Binder design against a large secreted protein from Brachybacterium

The target is a large secreted protein from Brachybacterium: MLLVAVLAGCSTDNRYTDQGDQLPRSDLSHARPISWNEVEIVDDTHLRVTFWSGVDGCWGHDIEVDETTSAVTISLVTGAIPRAWEGCDGLAVEHTTLVEIAEPLGGRKIVDGNAE

The starting design is a 76-residue minibinder: RRRRVYDFLFRLLDPRVDEVLEAEFRAFLDENGVPDFLRESLDIARAYRAAESRDDRIEYFQEAFELAQRILRAAR

In silico complex, binder last:
């Protein structure tokens, strides 16, 4: 029991939906903001965002969503997975993530919080 | 497409990079009106390949992503 709790980092891999969307995580090291590439409206409360990051198993992301009456703002960070094994390739890989919003999208625009 | 910026830049991080890739990247940057990014790109790639610690490699990798974003914003 206690030893299992000490090894909480045993599962370092990203988690995914059945459709292959990478789930966010909050334990990233060297996290930095990024802009995302594309967004797809999956349904009135789910958006699929496409972004570039590193190879799976080495890099992950986190998401901040801010909703107002006129806009849904999505801000991503990417960073290294803690305790990822050495030998991670320096490749850029395109990923998707599924974003659930609290209110139906309606006519609101979708904004990249890190776009300049 | 945005994929080309990421493909060129991150292939430079590979220690097997050759002069053909660098020349292609230079031409790509020139064609897109952002030739000044070449030196910074090569500097980051060289630093990444030379890094001996995990923390330094992570930092340079993130710098490469930030550079890609800057190139995309600047390119027309």

All structures and binding outcomes here are computed rather than measured.

1. Q: After Q62F+E66Q, how well does the starting design bind? A: Probably less well than before. In binder helix 4, Q62 hydrogen-bonds to the backbone of target H30 and T78 and rests against R32 and W59, while binder E66 forms a salt bridge with target R32. Phenylalanine cannot make those hydrogen bonds and glutamine lacks the charge, so either mutation could be responsible. The variant has no reliable predicted placement on the target. The starting design remains the reference, the best design so far, on which each trial builds.

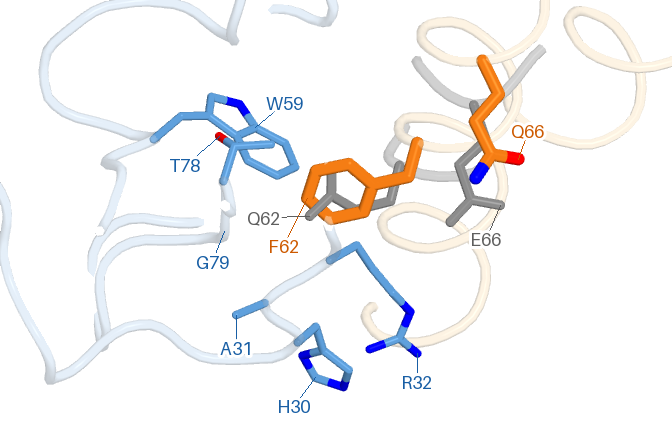
Q62F+E66Q near target H30, R32, W59 and T78, with old side chains in gray, new ones in orange and target residues in blue. The close-ups each come from a single predicted structure, whose polar contacts are dashed; the text follows the consensus of the predictions, so the two can differ.

2. Q: The claim is that the F65R variant binds better than the reference. Agree or disagree? A: Disagree; it is predicted to bind worse. Binder F65, in helix 4, lies against target W52, S53, G54 and A92. With arginine there, no dependable binding arrangement emerges. A charged group is plausibly costly to bury on this uncharged patch.

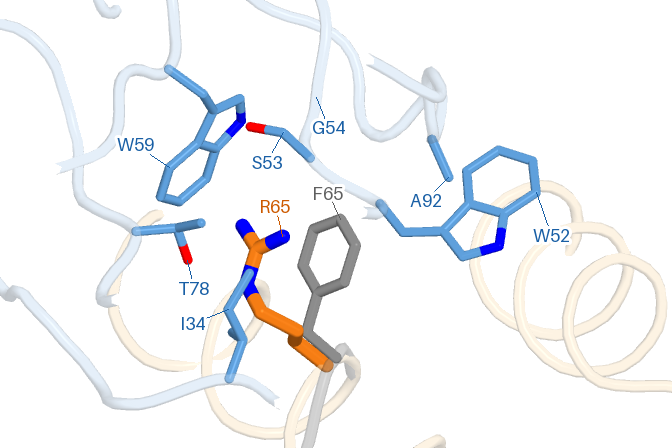
F65R beside target W52, S53, G54 and A92.

3. Q: How would binding shift if the binder took on F10M+E66D? A: It would likely weaken. F10 in binder helix 1 contacts target A92, and methionine replaces its flat ring with a flexible chain. Aspartate keeps the charge of binder E66 but has less reach toward target R32. How this variant sits on the target is uncertain, and the two effects cannot be separated.

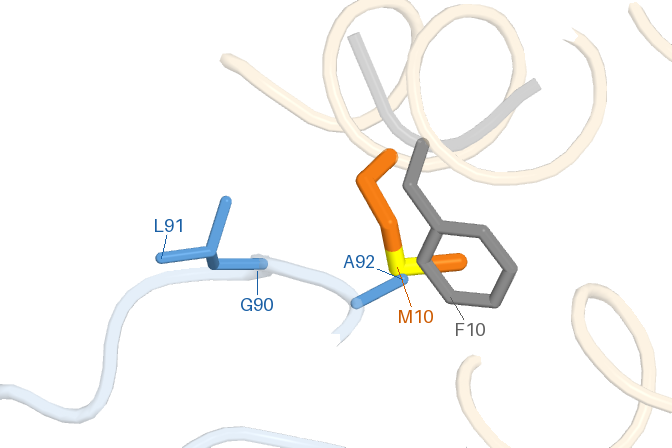
F10M beside target G90, L91 and A92.

4. Q: Would R3I+F10Y count as an affinity-maturing change? A: No, it erodes predicted affinity. Binder R3, in helix 1, leans on target W52 and forms a salt bridge with target E94, which isoleucine cannot do. Tyrosine adds a polar hydroxyl to the ring that meets target A92. Either could hurt, but the modelled complex is too uncertain to show new contacts.

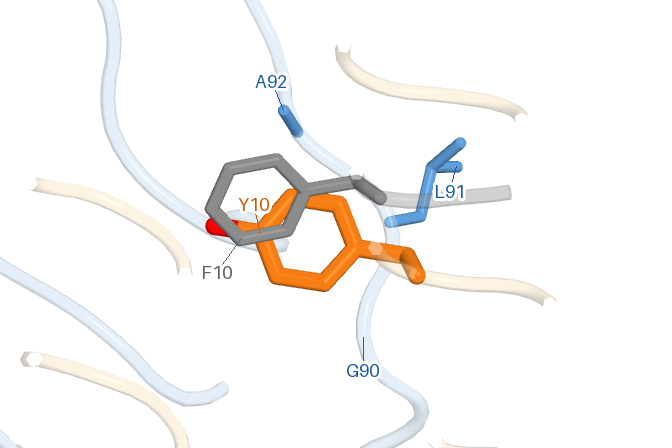
F10Y with target G90, L91 and A92.

5. Q: After Y6L, how well does this binder bind? A: Probably less well than the reference. Y6 in binder helix 1 nestles against target W52 and A92, whereas the leucine variant finds no convincing fit. Leucine is hydrophobic but shorter and branched, so it may be a poor substitute for a broad ring beside tryptophan.

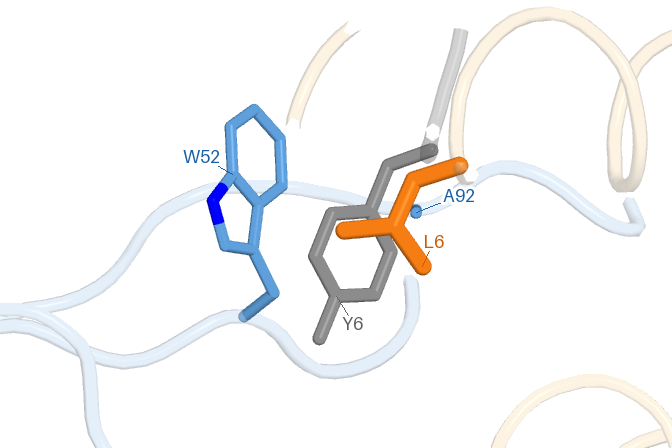
Y6L next to target W52 and A92.

6. Q: R3Y+Q69L makes a better binder than the reference: agree or disagree? A: Disagree; computed binding is worse. Tyrosine gives up the charge that pairs binder R3 with target E94, while Q69 in binder helix 4 only grazes target S35. The variant cannot be placed with confidence. Both R3 replacements so far lose ground, hinting that the salt bridge matters, though each comes with a second mutation.

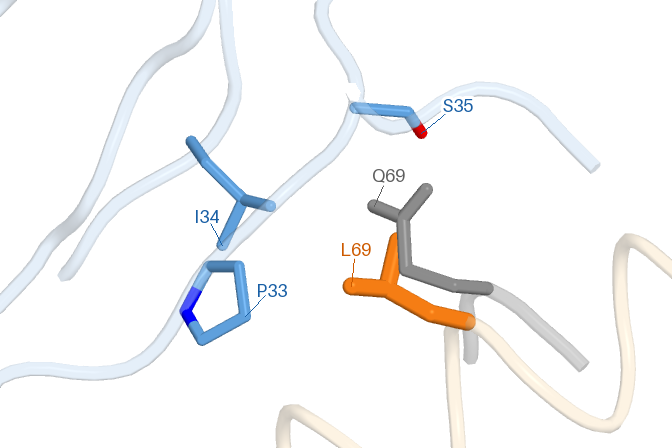
Q69L near target P33, I34 and S35.

7. Q: How would binding shift with L21I? A: It would probably not shift. Position 21 is in binder helix 2, and neither leucine nor its isomer isoleucine makes lasting contact with the target. The reference keeps L21.

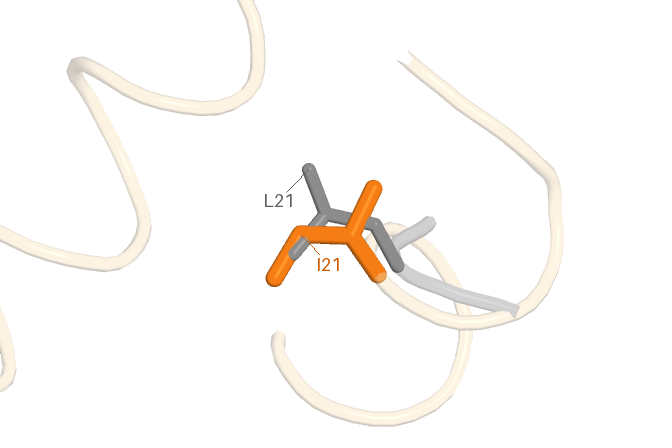
L21I, with no target residue close enough to draw.

8. Q: Would R2E+E63D mature affinity? A: Yes, predicted binding improves greatly, and this becomes the new reference. In binder helix 1, R2 touches target N37, while E2 reaches both N37 and W52. In helix 4, E63 only brushes target R32, but the shorter D63 forms a salt bridge with it. Nearby, binder D55 and E59 gain hydrogen bonds to target H30, and the backbone of E59 gains one to target R32. A tighter polar network around this target loop may explain the gain, although neither mutation can be credited alone.

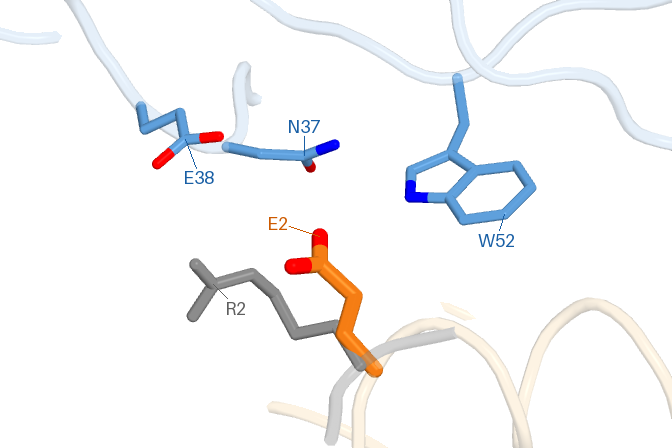
R2E beside target N37, E38 and W52.

9. Q: After Q62V, how well does the binder hold its target? A: Probably far less well than before. Valine still lies against target R32 and W59, but it cannot reproduce glutamine's hydrogen bonds to the backbone of target H30 and T78. The hydrogen bonds from binder D55 to target H30 and from the binder's E59 backbone to target R32 also vanish, though binder F65 picks up target G54. The glutamine amide appears to anchor the surrounding polar network in a way that nonpolar contact cannot.

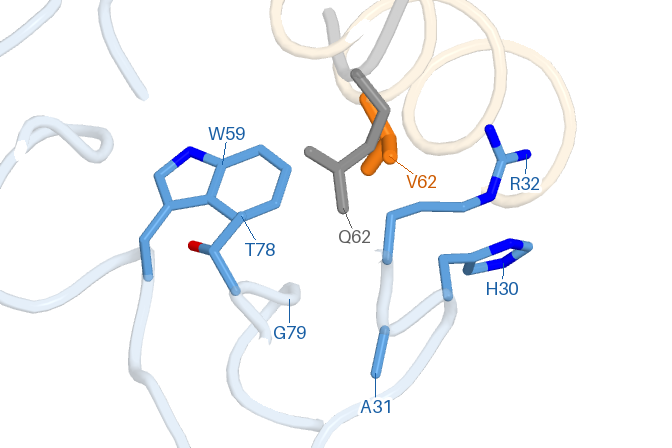
Q62V among target H30, R32, W59 and T78.

10. Q: Suppose F10L is claimed to improve on the reference. Agree or disagree? A: Disagree; it is predicted to bind far worse. Binder F10 rests on target A92, and leucine touches G90 and L91 as well, while binder E2 loses its packing against target N37. These contacts do not readily explain so large a drop. Phenylalanine's particular shape may help seat helix 1, which would also fit the paired trials with methionine and tyrosine.

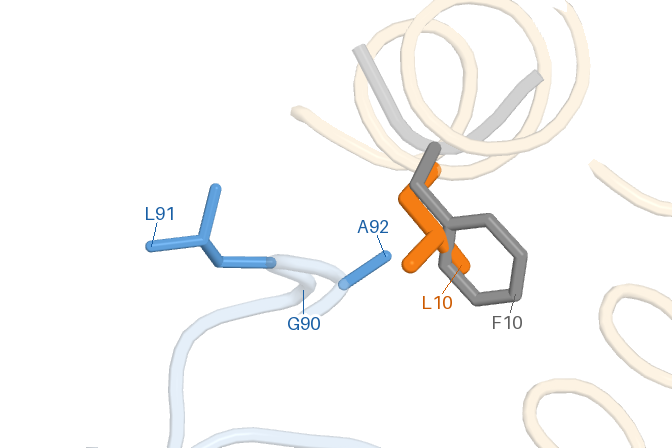
F10L alongside target G90, L91 and A92.

11. Q: How would binding shift if the binder took on E2K? A: It would likely weaken. Binder E2 contacts target N37 and W52. Lysine stays against N37 and hydrogen-bonds to its backbone, but lets go of W52. Arginine also misses W52 in the starting design, which suggests that glutamate suits this spot better than a long, positive side chain.

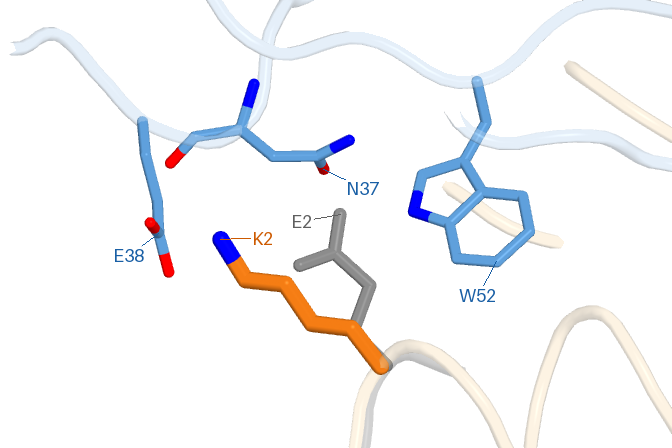
E2K near target N37, E38 and W52.

12. Q: Would F65M be an affinity-maturing change? A: Yes, modelled affinity improves, and M65 is carried into the new reference. Methionine keeps phenylalanine's contacts with target W52 and S53 and gives up A92, while binder F61 gains contact with target L91. A slimmer, flexible side chain may let helix 4 settle more comfortably. Set beside F65R, this suggests that the site wants something nonpolar but does not need a ring.

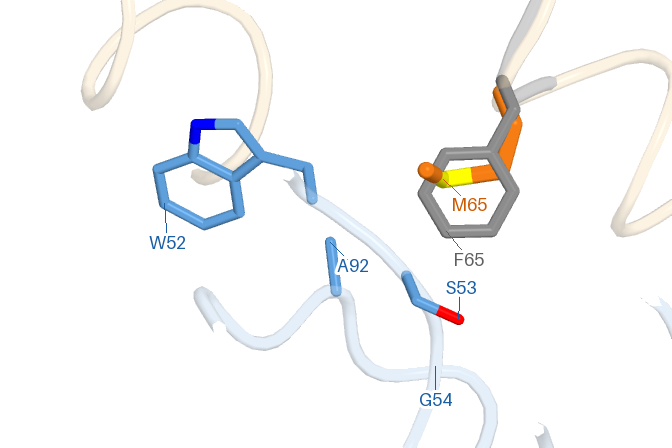
F65M with target W52, S53, G54 and A92.

13. Q: After A75L, how well does this binder bind? A: Probably about as well as before. Position 75 lies in a loop near the binder's C-terminus, where neither side chain consistently meets the target. The added hydrophobic bulk seems to have nothing to engage, and A75 stays.

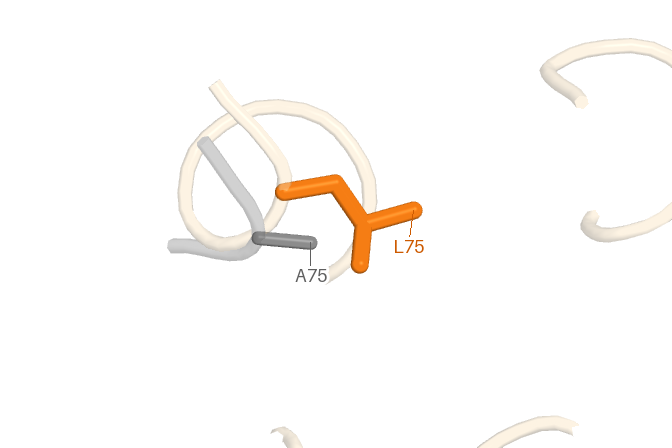
A75L, with no target residue near enough to appear.

14. Q: The R57Q variant outbinds the reference: agree or disagree? A: Disagree; the two are predicted to be about equal. Although position 57 is on binder helix 4, neither arginine nor glutamine there holds a stable contact with the target. Its positive charge appears dispensable, and the reference is unchanged.

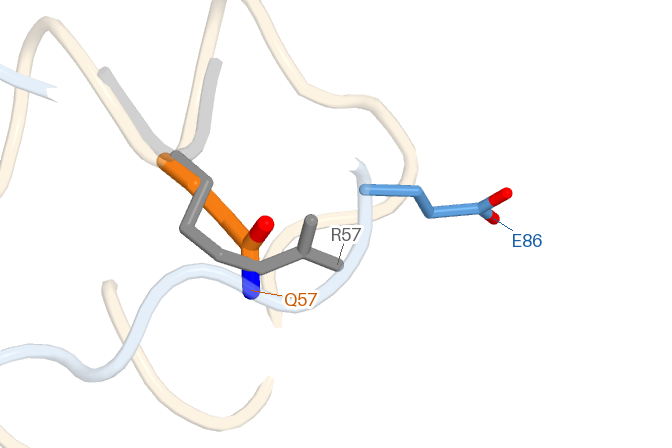
R57Q and target E86.

15. Q: How would binding respond to F61V? A: It would likely weaken sharply. F61 in binder helix 4 spans target G54, W59, G90 and L91, whereas valine reaches only W59. Binder M65 shifts from target W52 to W59, and binder F10 picks up target G90. Helix 1 also loses E2's hydrogen bond to target N37 and R3's salt bridge with target E94. Glycines leave room for a large ring to lie close to the backbone, and underfilling that space plausibly unsettles both helices.

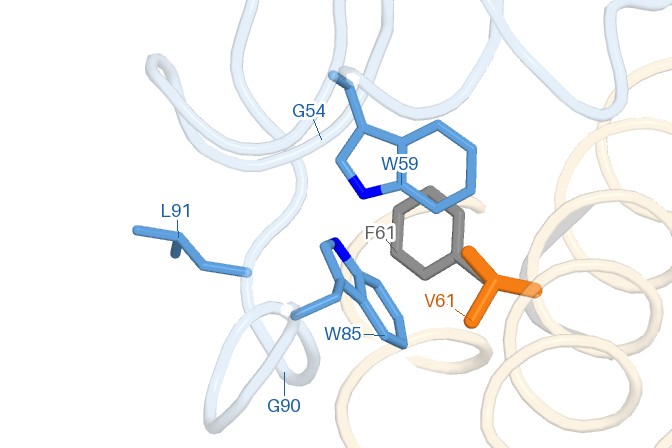
F61V among target G54, W59, G90 and L91.

16. Q: Would R54Q mature affinity? A: No, predicted affinity stays flat. R54 in binder helix 4 hydrogen-bonds to the backbone of target I81, while glutamine instead rests against target W85. The exchange may be an even one, or neither contact may contribute much. The reference retains R54.

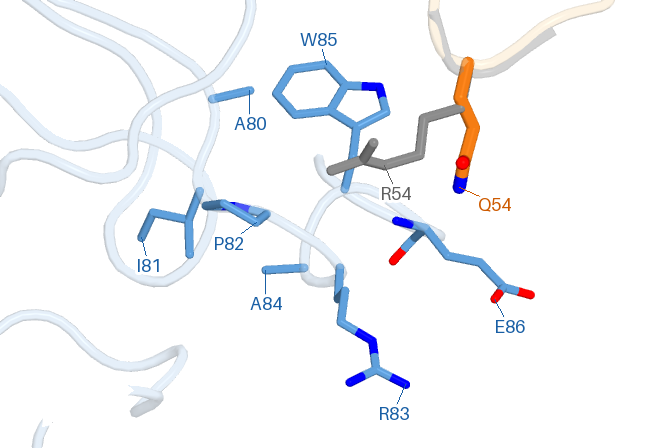
R54Q by the target loop containing I81 and W85.

17. Q: After F61V+Q62H, how well does this binder bind? A: Probably far less well than the reference. V61 again touches only target W59. H62 keeps a hydrogen bond to the backbone of target H30 and contact with R32 and W59, but now merely rests against T78. Binder I58, M65 and Q69 lose target W59, W52 and S35, respectively, while binder F10 gains target G90 and M65 gains target W59. F61V alone causes a large predicted loss, so histidine's own effect is unclear.

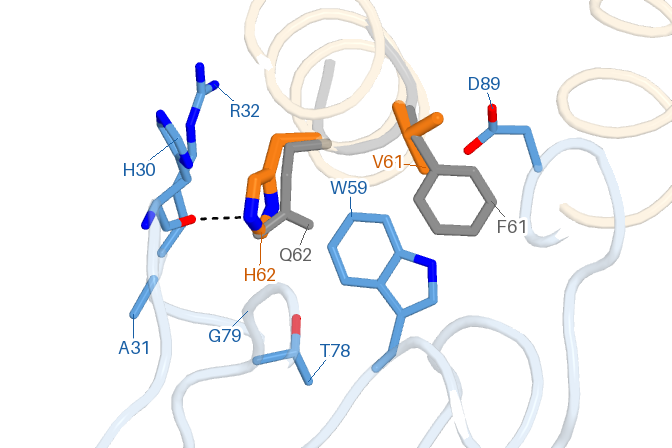
F61V+Q62H near target H30, R32, W59 and T78.

18. Q: The claim is that E52R+Q69E binds better than the reference. Agree or disagree? A: Disagree; expected binding is about equal. Binder position 52 is in a loop and has no persistent target contact with either charge. Binder Q69 lies against target S35, and E69 hydrogen-bonds to that residue's backbone. Binder Q62 trades its hydrogen bond to the target's T78 backbone for one to R32, M65 gains target A92, and E59 loses a salt bridge with target R32. Gains and losses may cancel, and neither mutation is kept.

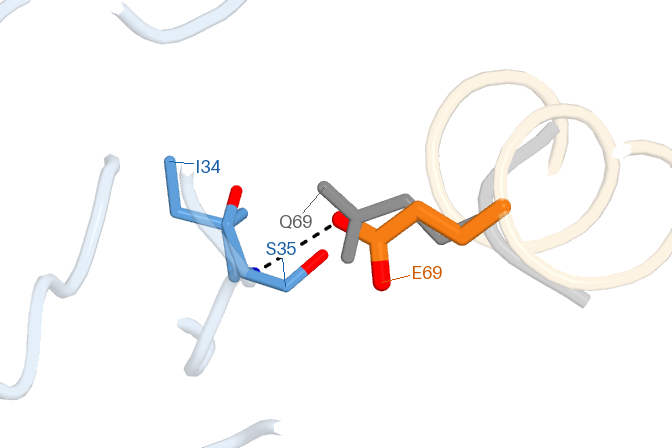
Q69E beside target I34 and S35.

19. Q: How would binding shift with R54A+Q69E? A: It would probably stay about the same. Alanine drops binder R54's hydrogen bond to the backbone of target I81 and only skims W85. Binder E69 stays against target S35 and hydrogen-bonds to both its backbone and its side chain. The mutations could offset each other, but the earlier neutral results suggest that both positions are simply tolerant. The reference stands.

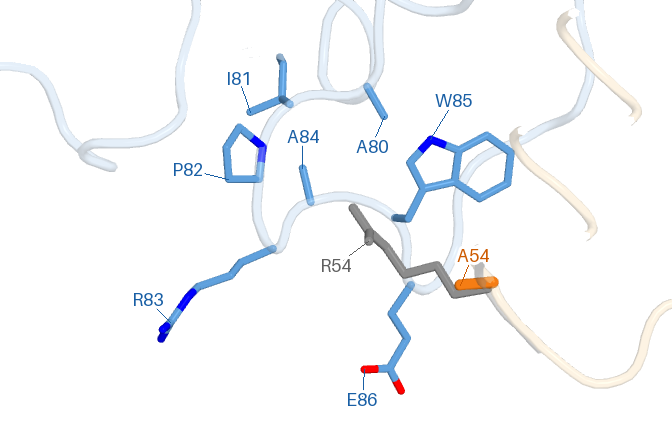
R54A by the target loop containing I81 and W85.

The best design overall comes from trial 12 and carries R2E+E63D+F65M. It is predicted to bind far better than the starting design, with a confidently modelled interface.

Its sequence is: RERRVYDFLFRLLDPRVDEVLEAEFRAFLDENGVPDFLRESLDIARAYRAAESRDDRIEYFQDAMELAQRILRAAR

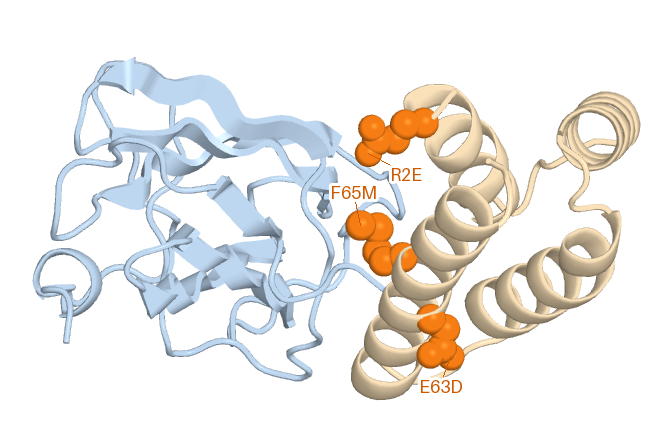
The whole final complex, with the target in pale blue, the binder in pale orange and the R2E+E63D+F65M side chains as orange spheres.

Against this target, the predictions favor a nonpolar center supplied by binder helices 1 and 4. That means a large ring at F61 over target G54, W59, G90 and L91, and methionine at 65 against target W52 and S53. It also means aromatic Y6 against target W52 and A92, and phenylalanine at 10 against target L91 and A92.

Around that center, they favor well-matched polar groups. Binder Q62 hydrogen-bonds to the backbone of target H30 and T78, the acidic E59, D63 and E66 pair with target R32, and E2 hydrogen-bonds to target N37 and W52. Binder R3 pairs with target E94, although its value, like that of the acids around R32, is not tested in isolation.

The mutations to avoid, by these predictions, are above all valine at binder position 61 or 62 and leucine at 10, followed by leucine at 6, arginine at 65 and lysine at 2. Binder positions 21, 52, 54, 57, 69 and 75 each accept at least one substitution with little predicted effect, so the target appears to ask less of them.